# Substitutions in an Antibody Fv Against Ribosomal Protein uL24

The target was large ribosomal subunit protein uL24, and the binder was an antibody Fv made of a heavy (VH) and a light (VL) variable domain. Residues are numbered sequentially along each chain shown.

Target sequence (uL24): MKSHVKKGDEVEVISGGSKGKRGKVLSVNAKKQQVVVEGARTMKKAIRRSEQNPDGGIVDQDGPIHLSNVKKLG

Starting design (VH and VL): VH: EVQLQQSGAEIVRSGASVKLSCAASGFSINDVKVHWVKQRPEQGLEWIGWIQLSKFTRAYAPKFQGKATMTADTSSNTAYLQLSRLTSEDTAVYFCNGRPLASENRGLHYWGQGTTLTVSS VL: DVLMTQTPLSLPVSLGDQASISCRSSQSLLNSNGENYLEWYLQKPGQSPKLLIYKGSNRKSGVPDRFSGSGSGTDFTLKISRVEAEDLGVYYCFQSRQLPYTFGGGTKLEIK

The two are predicted to dock like this:
């Protein structure tokens, strides 16, 4: 399983709902062919209260998009 | 030694953007939530938001939605605050505050020294 | 949004006095786990804020025992049993129970 991008790369989203967005690769899952790009697919997420997240509630999260939807910049 | 070192003072024109930095040493930014706090001259503290890079999550106060953008970079161990379409209302000191995620470190906070931003007309 | 109201806005004291600062929230800061999501900070001129009390009543390590936090729910108090010169500055309460997080307006502790 291979990926044309790695964590830290700057990419542009070239297809899908986030087309035109640019950002830094935060993570890559080559097995699922998914990438998380900073600011590309921002979703609302409900987080549970816990010691690490005492406030819980609804936050913004960068979610995965398919690797085929991104191209490396530079 | 554990510290948050913030970037130096900035003077920026109204209408422009600026990106302030908060570099961690002695710990990983993946181990904290990084909060940002604004303080206008001779005024109180205002919470901007937090970023948790380990989960790719952020929360913003409504007042700062569209004004502020928080990002972070594990390779440089640095958190960033970008402020857009600057006005005189954005003239302030901006603090970063790292709050450890581990339960044994509750009550342990790391504060940056603050960055003074001056927006000129 | 949770409104945090501090009183007084200015608290003139003599060294050695007891000082008492009130913080009231528009909504309960008590969670189902029994903890209050309320912190107290001191900010001295030209410095970053410094945490004194977390979860309403827990002193941060290194904070002198003359500082105590009390209260629960919507009413909280910070007491300083014997004010010293190093205690002068502006005190803030802060809630992290509900987004967006909010600070109180501050209380300036100053010499008479």
């Amino acid at each position: 399983m291979k990926s044309h991008v790695k964590k830290g790369d700057e990419v542009e989203v070239i297809s899908g709902g986030s087309k035109g967005k640019r950002g830094k690769v935060l993570s890559v899952n080559a097995k699922k062919q998914q990438v998380v790009v900073e600011g590309a697919r921002t979703m609302k997420k409900a987080i549970r209260r816990s010691e690490q997240n005492p406030d819980g509630g609804i936050v913004d999260q960068d979610g995965p998009i398919h690797l085929s939807n991104v191209k490396k910049l530079g | 030694e554990v510290q948050l070192q913030q970037s130096g003072a900035e003077i920026v024109r109204s209408g422009a953007s600026v990106k302030l930095s908060c570099a961690a040493s002695g710990f990983s930014i993946n181990d904290v939530k990084v909060h940002w706090v604004k303080q206008r001259p001779e005024q109180g503290l205002e919470w901007i938001g937090w970023i948790q890079l380990s989960k790719f999550t952020r929360a913003y106060a409504p007042k700062f939605q569209g004004k502020a953008t928080m990002t972070a970079d594990t390779s440089s161990n640095t958190a960033y605050l970008q402020l857009s379409r600057l006005t005189s209302e954005d003239t302030a000191v901006y603090f970063c505050n790292g709050r450890p995620l581990a339960s044994e470190n509750r009550g342990l906070h790391y504060w940056g020294q603050g960055t003074t931003l001056t927006v000129s007309s | 949004d949770v409104l945090m109201t501090q009183t007084p806005l200015s608290l003139p004291v003599s060294l050695g006095d007891q000082a008492s600062i009130s913080c009231r929230s528009s909504q309960s800061l008590l969670n189902s786990n029994g903890e209050n999501y309320l912190e107290w900070y001191l900010q001295k001129p030209g410095q970053s804020p410094k945490l004194l009390i977390y979860k309403g009543s827990n002193r941060k390590s290194g904070v002198p025992d003359r500082f105590s936090g009390s209260g629960s729910g919507t009413d909280f108090t910070l007491k300083i049993s014997r004010v010293e010169a190093e205690d002068l500055g502006v005190y803030y309460c802060f809630q992290s129970r509900q987004l967006p997080y909010t600070f109180g307006g501050g209380t300036k502790l100053e010499i008479k």

All structures and outcomes here were computed by a structure prediction model, not measured, and may not reflect real binding.

The modelled site combined target strand residues, including Leu26, Val36, Val59 and Asp62, with a loop running from Arg49 to Gly56. In the starting design, VH Phe56 lay against target Leu26, Ser27 and Val36. VH Arg58 formed a salt bridge with target Asp62, and VH Lys33 formed one with target Asp55. VL Tyr37 sat against target Pro54, while VL Arg97 lay near target Arg49, a residue of like charge. Each design below was compared with the template, meaning the best design so far.

## 1. VH Trp50→His

The VH Trp50→His design was thought to leave the binder less able to bind the target, so the template was unchanged. In CDR-H2, Trp50 had hydrogen-bonded to target Asp55 and packed on target Val59. The model could not place His50 with confidence. The smaller, more polar ring probably covered Val59 less well.

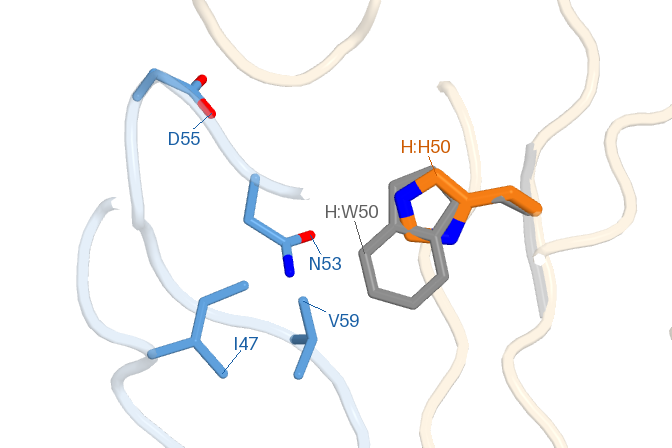
Close-up of VH Trp50→His, with the old side chain in gray, the new one in orange and target residues Ile47, Asn53, Asp55 and Val59 in blue. Throughout, dashed lines are the polar contacts of just the one model drawn; the description keeps to bonds found in a majority of the models.

## 2. VH Ala102→Gly

According to the prediction, the VH Ala102→Gly design bound the target far better than the template, and it became the new template. Ala102, in CDR-H3, had made no steady target contact. Gly102 formed a backbone-to-backbone hydrogen bond with target Gln52, and neighboring VH Ser103 formed another with target Glu51. VH Lys33 now also packed on target Asp55, and VH Arg106 on target Pro54. Glycine's lack of a side chain may have let the loop come closer.

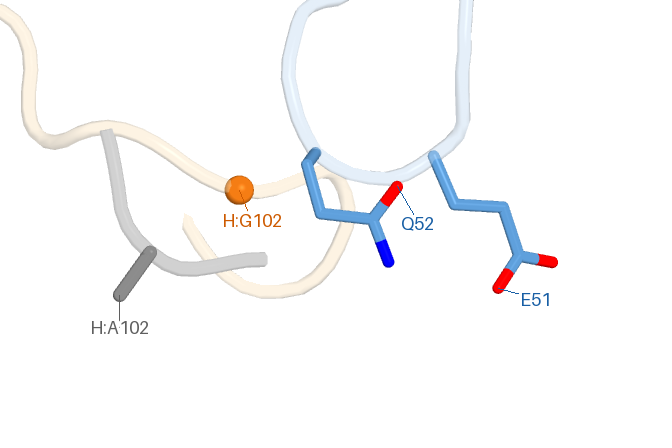
Close-up of VH Ala102→Gly, with target residues Glu51 and Gln52.

## 3. VL Tyr37→Trp

Judged against the template, the predicted hold of the VL Tyr37→Trp design on the target was much looser, and the substitution was not kept. Tyr37, in CDR-L1, had packed on target Arg49 and Pro54; Trp37 kept only Pro54. The backbone hydrogen bonds from VH Gly102 and Ser103 to the target loop also disappeared. The bulkier ring may have fitted the loop poorly.

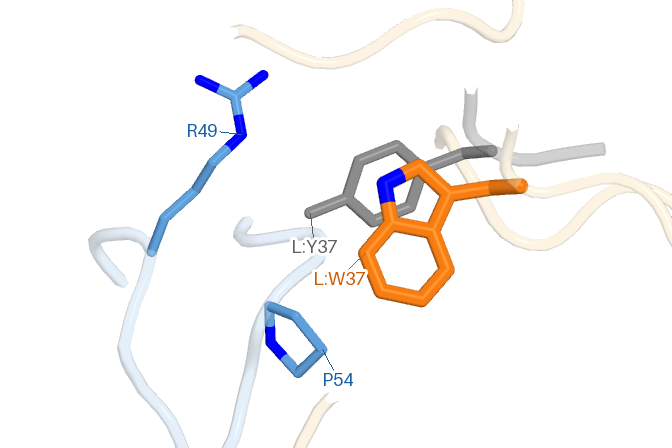
Close-up of VL Tyr37→Trp, with target residues Arg49 and Pro54.

## 4. VH Phe56→Arg + VL Tyr37→Trp

The predicted affinity of the VH Phe56→Arg + VL Tyr37→Trp design probably sank far below that of the template, which stood. Phe56 had packed on target Leu26, Ser27 and Val36 and shared a backbone-to-backbone hydrogen bond with target Asp62. Neither new side chain was placed with confidence. A charged arginine probably suited the greasy Leu26 and Val36 surface poorly, but the pair did not show how much each substitution contributed.

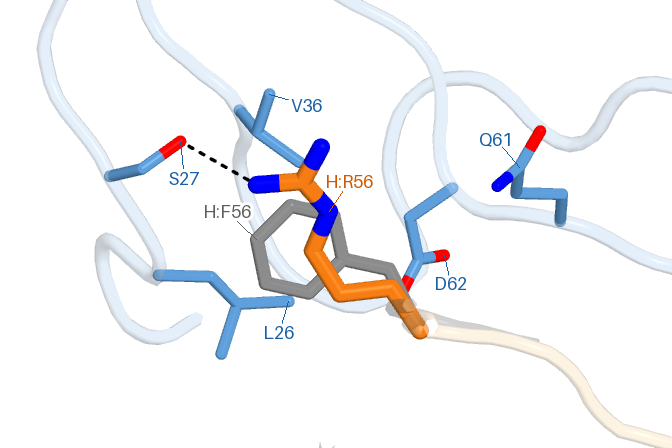
Close-up of VH Phe56→Arg, with target residues Leu26, Ser27, Val36, Gln61 and Asp62.

## 5. VH Thr57→Ile + VL Tyr37→Trp

The VH Thr57→Ile + VL Tyr37→Trp design was flagged for a predicted loss of affinity, and the template was retained. Ile57, in CDR-H2, still packed on target Val59 and Gln61, as Thr57 had. Trp37 again gave up target Arg49. VH Gln52 gained hydrogen bonds to target Gln52 and Asn53, but VH Lys33 lost its salt bridge with target Asp55 and VH Gly102 lost its backbone bond. Losing that charge pairing may have outweighed the gains.

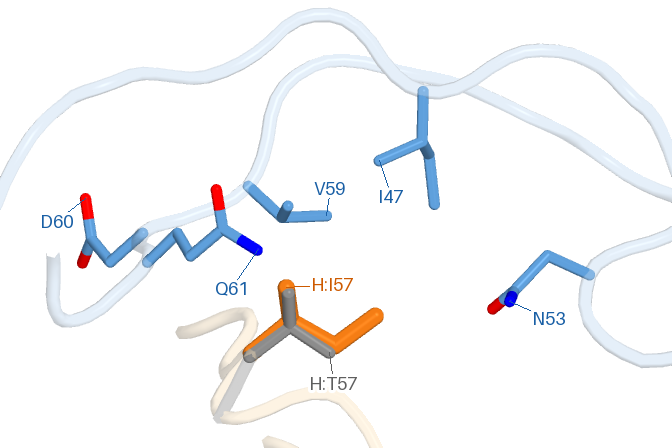
Close-up of VH Thr57→Ile, with target residues Ile47, Asn53, Val59, Asp60 and Gln61.

## 6. VH Thr57→Ile + VL Glu35→Asn

The VH Thr57→Ile + VL Glu35→Asn design was thought to leave the binder less able to bind the target, and neither substitution was carried forward. Ile57 again matched the contacts of Thr57, and VL Asn35 only grazed target Glu51. Elsewhere, VH Lys33 exchanged its salt bridge with target Asp55 for a hydrogen bond to the backbone of target Gln52, and VH Arg58 lost its hydrogen bond to target Thr42. The lost salt bridge may explain the drop, though not which substitution caused it.

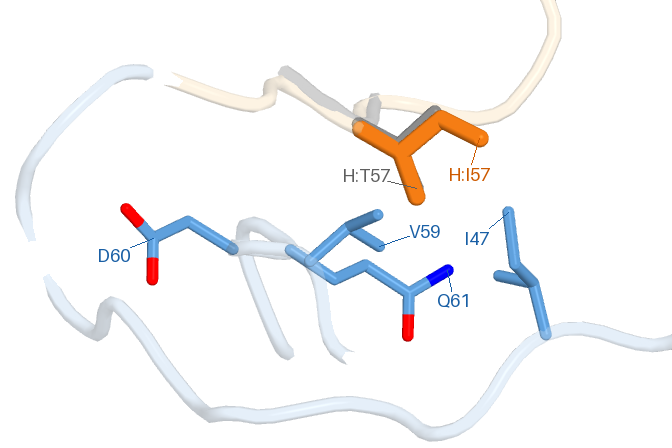
Close-up of VH Thr57→Ile, with target residues Ile47, Val59, Asp60 and Gln61.

## 7. VH Phe56→Arg

According to the prediction, the VH Phe56→Arg design bound the target far worse than the template, which remained in place. Arg56 kept the backbone bond with target Asp62 and some packing on target Leu26, but lost target Ser27 and Val36. It also lay close to target Lys7, which carries the same charge. Lost nonpolar cover and charge repulsion both plausibly contributed.

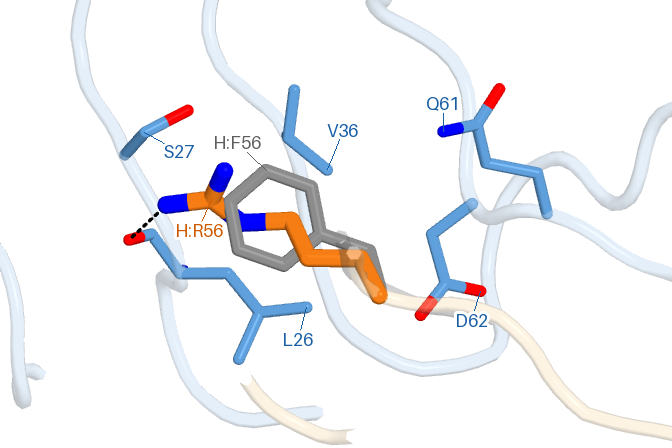
Close-up of VH Phe56→Arg, with target residues Leu26, Ser27, Val36, Gln61 and Asp62.

## 8. VH Lys55→Glu + VL Arg97→Phe

Judged against the template, the predicted hold of the VH Lys55→Glu + VL Arg97→Phe design on the target was firmer, and both substitutions entered the new template. In CDR-L3, Phe97 kept Arg97's backbone hydrogen bond to target Arg49 and its packing there, while removing a like charge. That relief may have helped. Glu55 kept the backbone hydrogen bond of Lys55 to target Gln61, so the contacts showed no distinct effect from it. The two substitutions were not tested apart. VL Tyr37 also gained a hydrogen bond to the backbone of target Pro54, and VH Thr74 one to target Lys7.

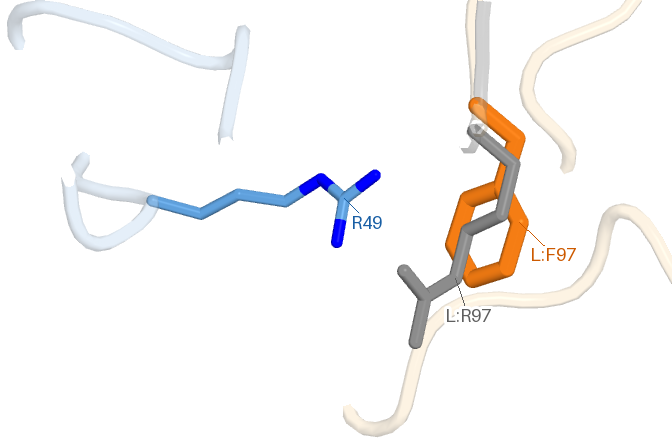
Close-up of VL Arg97→Phe, with target residue Arg49.

## 9. VH Arg106→Leu + VL Tyr37→Met

The predicted affinity of the VH Arg106→Leu + VL Tyr37→Met design probably sank below that of the template, which was kept. VH Leu106 still packed on target Pro54, as Arg106 had. VL Met37 also held Pro54 but lost target Arg49 and the hydrogen bond to the Pro54 backbone. Methionine has neither an aromatic ring nor a hydroxyl, which may explain part of the loss.

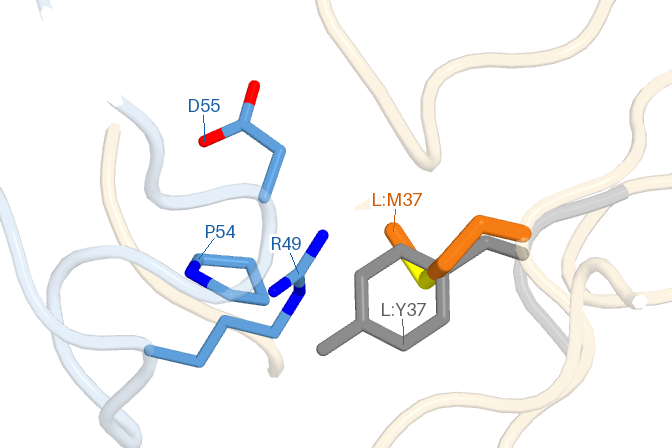
Close-up of VL Tyr37→Met, with target residues Arg49, Pro54 and Asp55.

## 10. VH Leu53→Trp + VL Tyr37→Asn

The VH Leu53→Trp + VL Tyr37→Asn design was flagged for a large predicted loss of affinity, and the template stood. VH Trp53, in CDR-H2, packed on target Leu26, which Leu53 had only grazed. VL Asn37 made just slight contact with target Pro54. The small polar side chain probably could not replace tyrosine's ring, although the contribution of Trp53 remained unresolved.

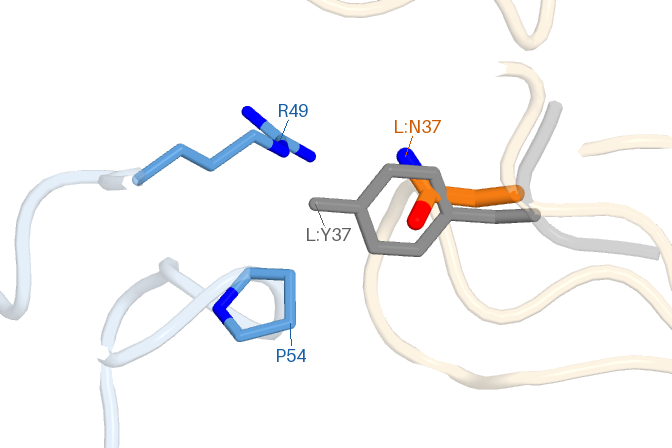
Close-up of VL Tyr37→Asn, with target residues Arg49 and Pro54.

## 11. VL Tyr37→His

The VL Tyr37→His design was thought to leave the binder less able to bind the target, and Tyr37 was retained. His37 packed on target Pro54 but lost both target Arg49 and the hydrogen bond to the Pro54 backbone. VH Lys33 also stopped packing on target Asp55. Histidine's smaller ring probably offered less contact surface.

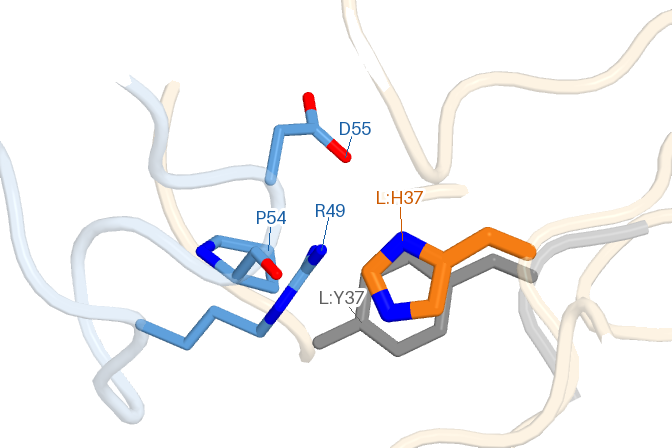
Close-up of VL Tyr37→His, with target residues Arg49, Pro54 and Asp55.

## 12. VL Ser96→Asp

According to the prediction, the VL Ser96→Asp design bound the target about as well as the template, which was left unchanged. Ser96, in CDR-L3, had only grazed target Asp55. Asp96 placed a second negative charge near that residue, and the VH Thr74 hydrogen bond to target Lys7 was lost. The contacts did not explain why neither change carried a visible cost.

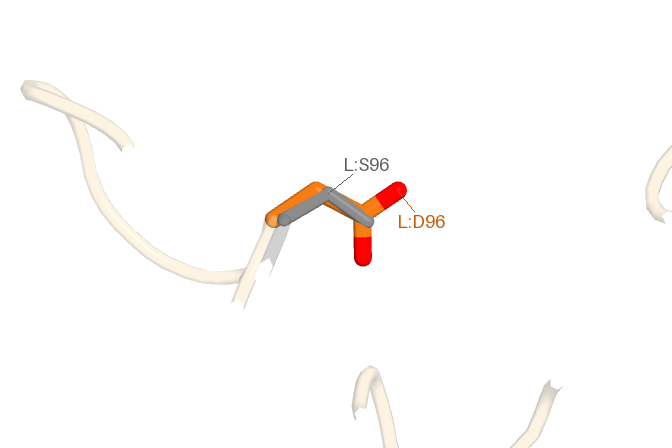
Close-up of VL Ser96→Asp, with no target residue close enough to be drawn.

## 13. VH Leu101→Arg

Judged against the template, the predicted hold of the VH Leu101→Arg design on the target was looser, and the substitution was dropped. In CDR-H3, both Leu101 and Arg101 made only slight contact with target Gln52. However, VH Lys33 lost its hydrogen bond to target Asn53 and its packing on target Asp55. The added positive charge may have disturbed Lys33.

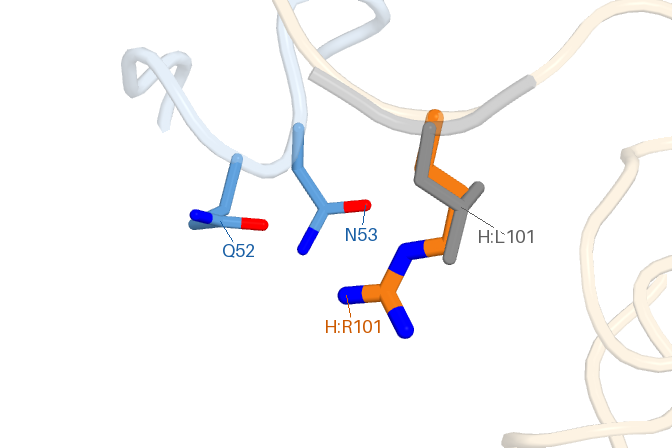
Close-up of VH Leu101→Arg, with target residues Gln52 and Asn53.

## 14. VL Tyr37→Trp

The predicted affinity of the VL Tyr37→Trp design, now tested on the newer template, probably sank below that of the template, so Tyr37 stayed. Trp37 again packed on target Pro54 but not Arg49, and the hydrogen bond to the Pro54 backbone was lost. A larger aromatic ring without tyrosine's hydroxyl was probably a poor replacement.

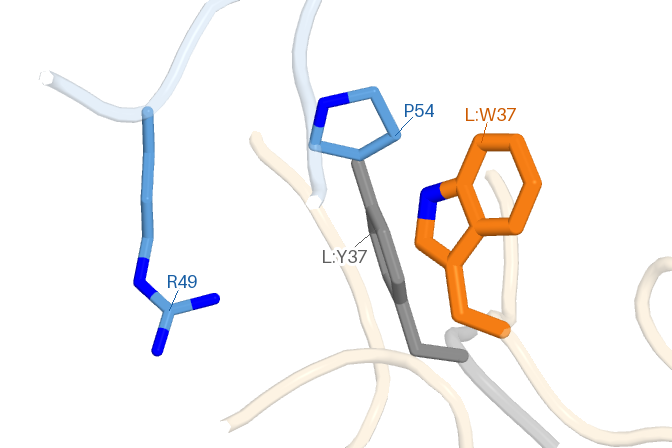
Close-up of VL Tyr37→Trp, with target residues Arg49 and Pro54.

## 15. VH Leu101→Gly

The VH Leu101→Gly design was flagged for a predicted loss of affinity, and the template was retained. Gly101 still touched target Gln52 slightly, but neighboring VH Ser103 no longer packed on target Glu51. Removing the side chain may have left this part of the loop less well ordered.

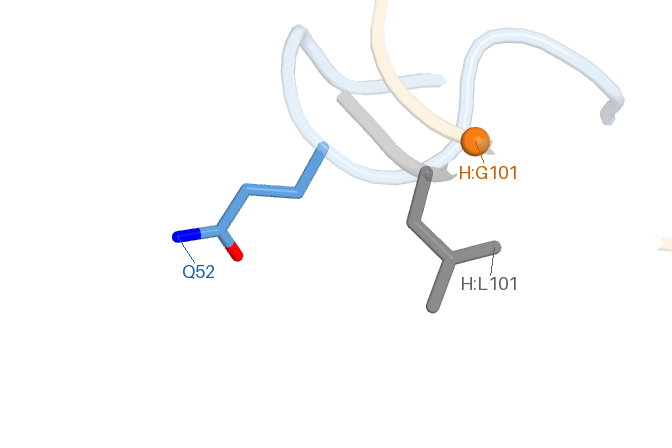
Close-up of VH Leu101→Gly, with target residue Gln52.

## 16. VH Leu101→Thr

The VH Leu101→Thr design was thought to leave the binder about as able to bind the target, and the template was not replaced. Thr101 made the same slight contact with target Gln52. Only the VH Thr74 hydrogen bond to target Lys7 was lost. With so little contact at stake, a modest neutral side chain was probably sufficient.

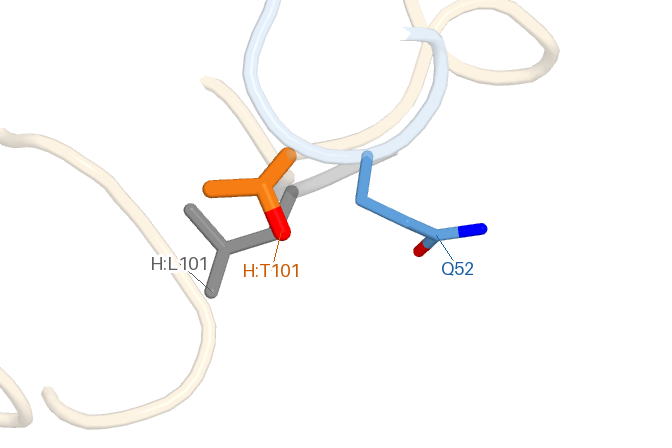
Close-up of VH Leu101→Thr, with target residue Gln52.

## 17. VH Ser103→Thr

According to the prediction, the VH Ser103→Thr design bound the target no differently from the template, which was kept. Thr103 preserved the backbone-to-backbone hydrogen bond with target Glu51 and the packing there. It lost a further hydrogen bond to Glu51 but gained packing on target Pro54. Threonine's extra methyl group may have offset the lost bond.

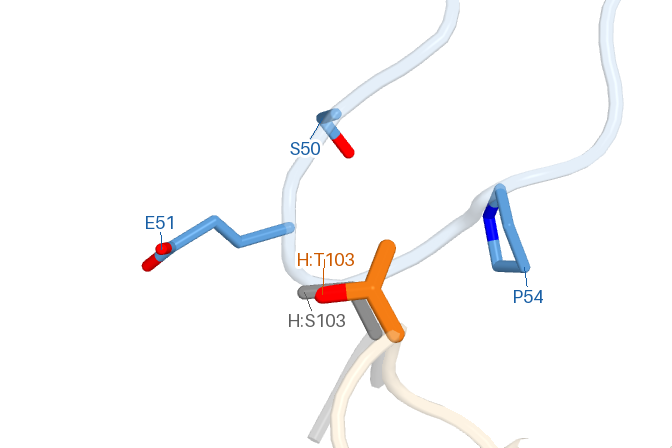
Close-up of VH Ser103→Thr, with target residues Ser50, Glu51 and Pro54.

## 18. VH Leu101→Ile + VH Gly102→Leu

Judged against the template, the predicted hold of the VH Leu101→Ile + VH Gly102→Leu design on the target was looser, and neither substitution was adopted. Ile101 gained packing on target Gln52 and a backbone hydrogen bond to it. Leu102 lost Gly102's backbone bond with the same residue, and VH Lys33 lost its salt bridge with target Asp55. The bulk at position 102 may have displaced the loop, but the substitutions were not separated.

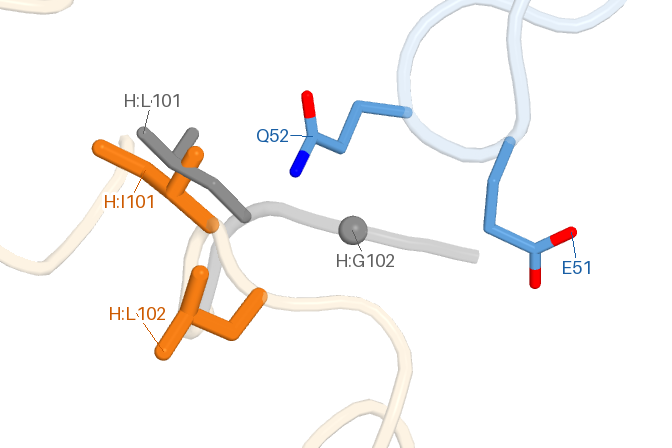
Close-up of VH Leu101→Ile and VH Gly102→Leu, with target residues Glu51 and Gln52.

## Best design

The best design overall was the one from section 8, carrying VH Ala102→Gly, VH Lys55→Glu and VL Arg97→Phe. It was predicted to bind far better than the starting design, with moderate confidence in the modelled interface.

Best design (VH and VL): VH: EVQLQQSGAEIVRSGASVKLSCAASGFSINDVKVHWVKQRPEQGLEWIGWIQLSEFTRAYAPKFQGKATMTADTSSNTAYLQLSRLTSEDTAVYFCNGRPLGSENRGLHYWGQGTTLTVSS VL: DVLMTQTPLSLPVSLGDQASISCRSSQSLLNSNGENYLEWYLQKPGQSPKLLIYKGSNRKSGVPDRFSGSGSGTDFTLKISRVEAEDLGVYYCFQSFQLPYTFGGGTKLEIK

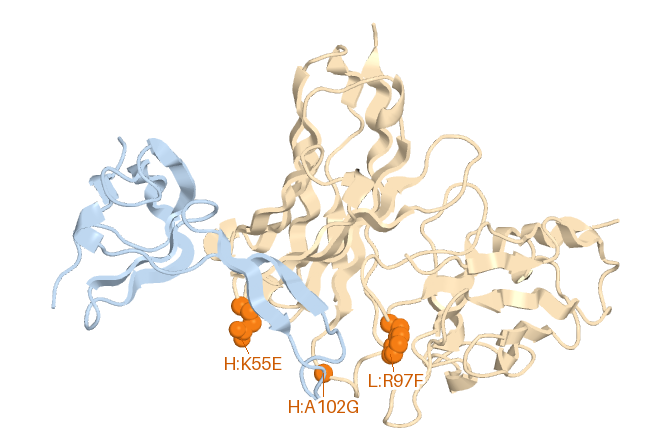
The whole final complex, with the target in pale blue, the binder in pale orange and the side chains that differ from the start shown as orange spheres.

## What this target wants from a binder

The predictions favored a large nonpolar ring at VH position 56, against target Leu26, Ser27 and Val36. Arginine there was costly, alone or paired. Tryptophan at VH position 50 was preferred to histidine beside target Val59.

At VH position 102, glycine was favored because it accompanied close backbone pairing with target Gln52; the paired test with leucine agreed but was not conclusive. Next to it, position 101 tolerated threonine, but not arginine or glycine. Position 103 accepted serine or threonine.

VL position 37 favored tyrosine. Tryptophan failed alone on two templates and histidine failed alone on one, while methionine and asparagine failed only in pairs. Every replacement there lost the packing on target Arg49.

Charge mattered too. The modelled contacts supported VH Lys33 facing target Asp55 and VH Arg58 facing target Asp62, although neither residue was itself varied. Added positive charge near target Lys7 is best avoided, and probably also near target Arg49, where phenylalanine at VL position 97 was favored only together with VH Glu55. Negative charge near target Asp55 was less clearly harmful, since aspartate at VL position 96 changed little. Isoleucine at VH position 57 showed no benefit, but it was only ever tested in pairs.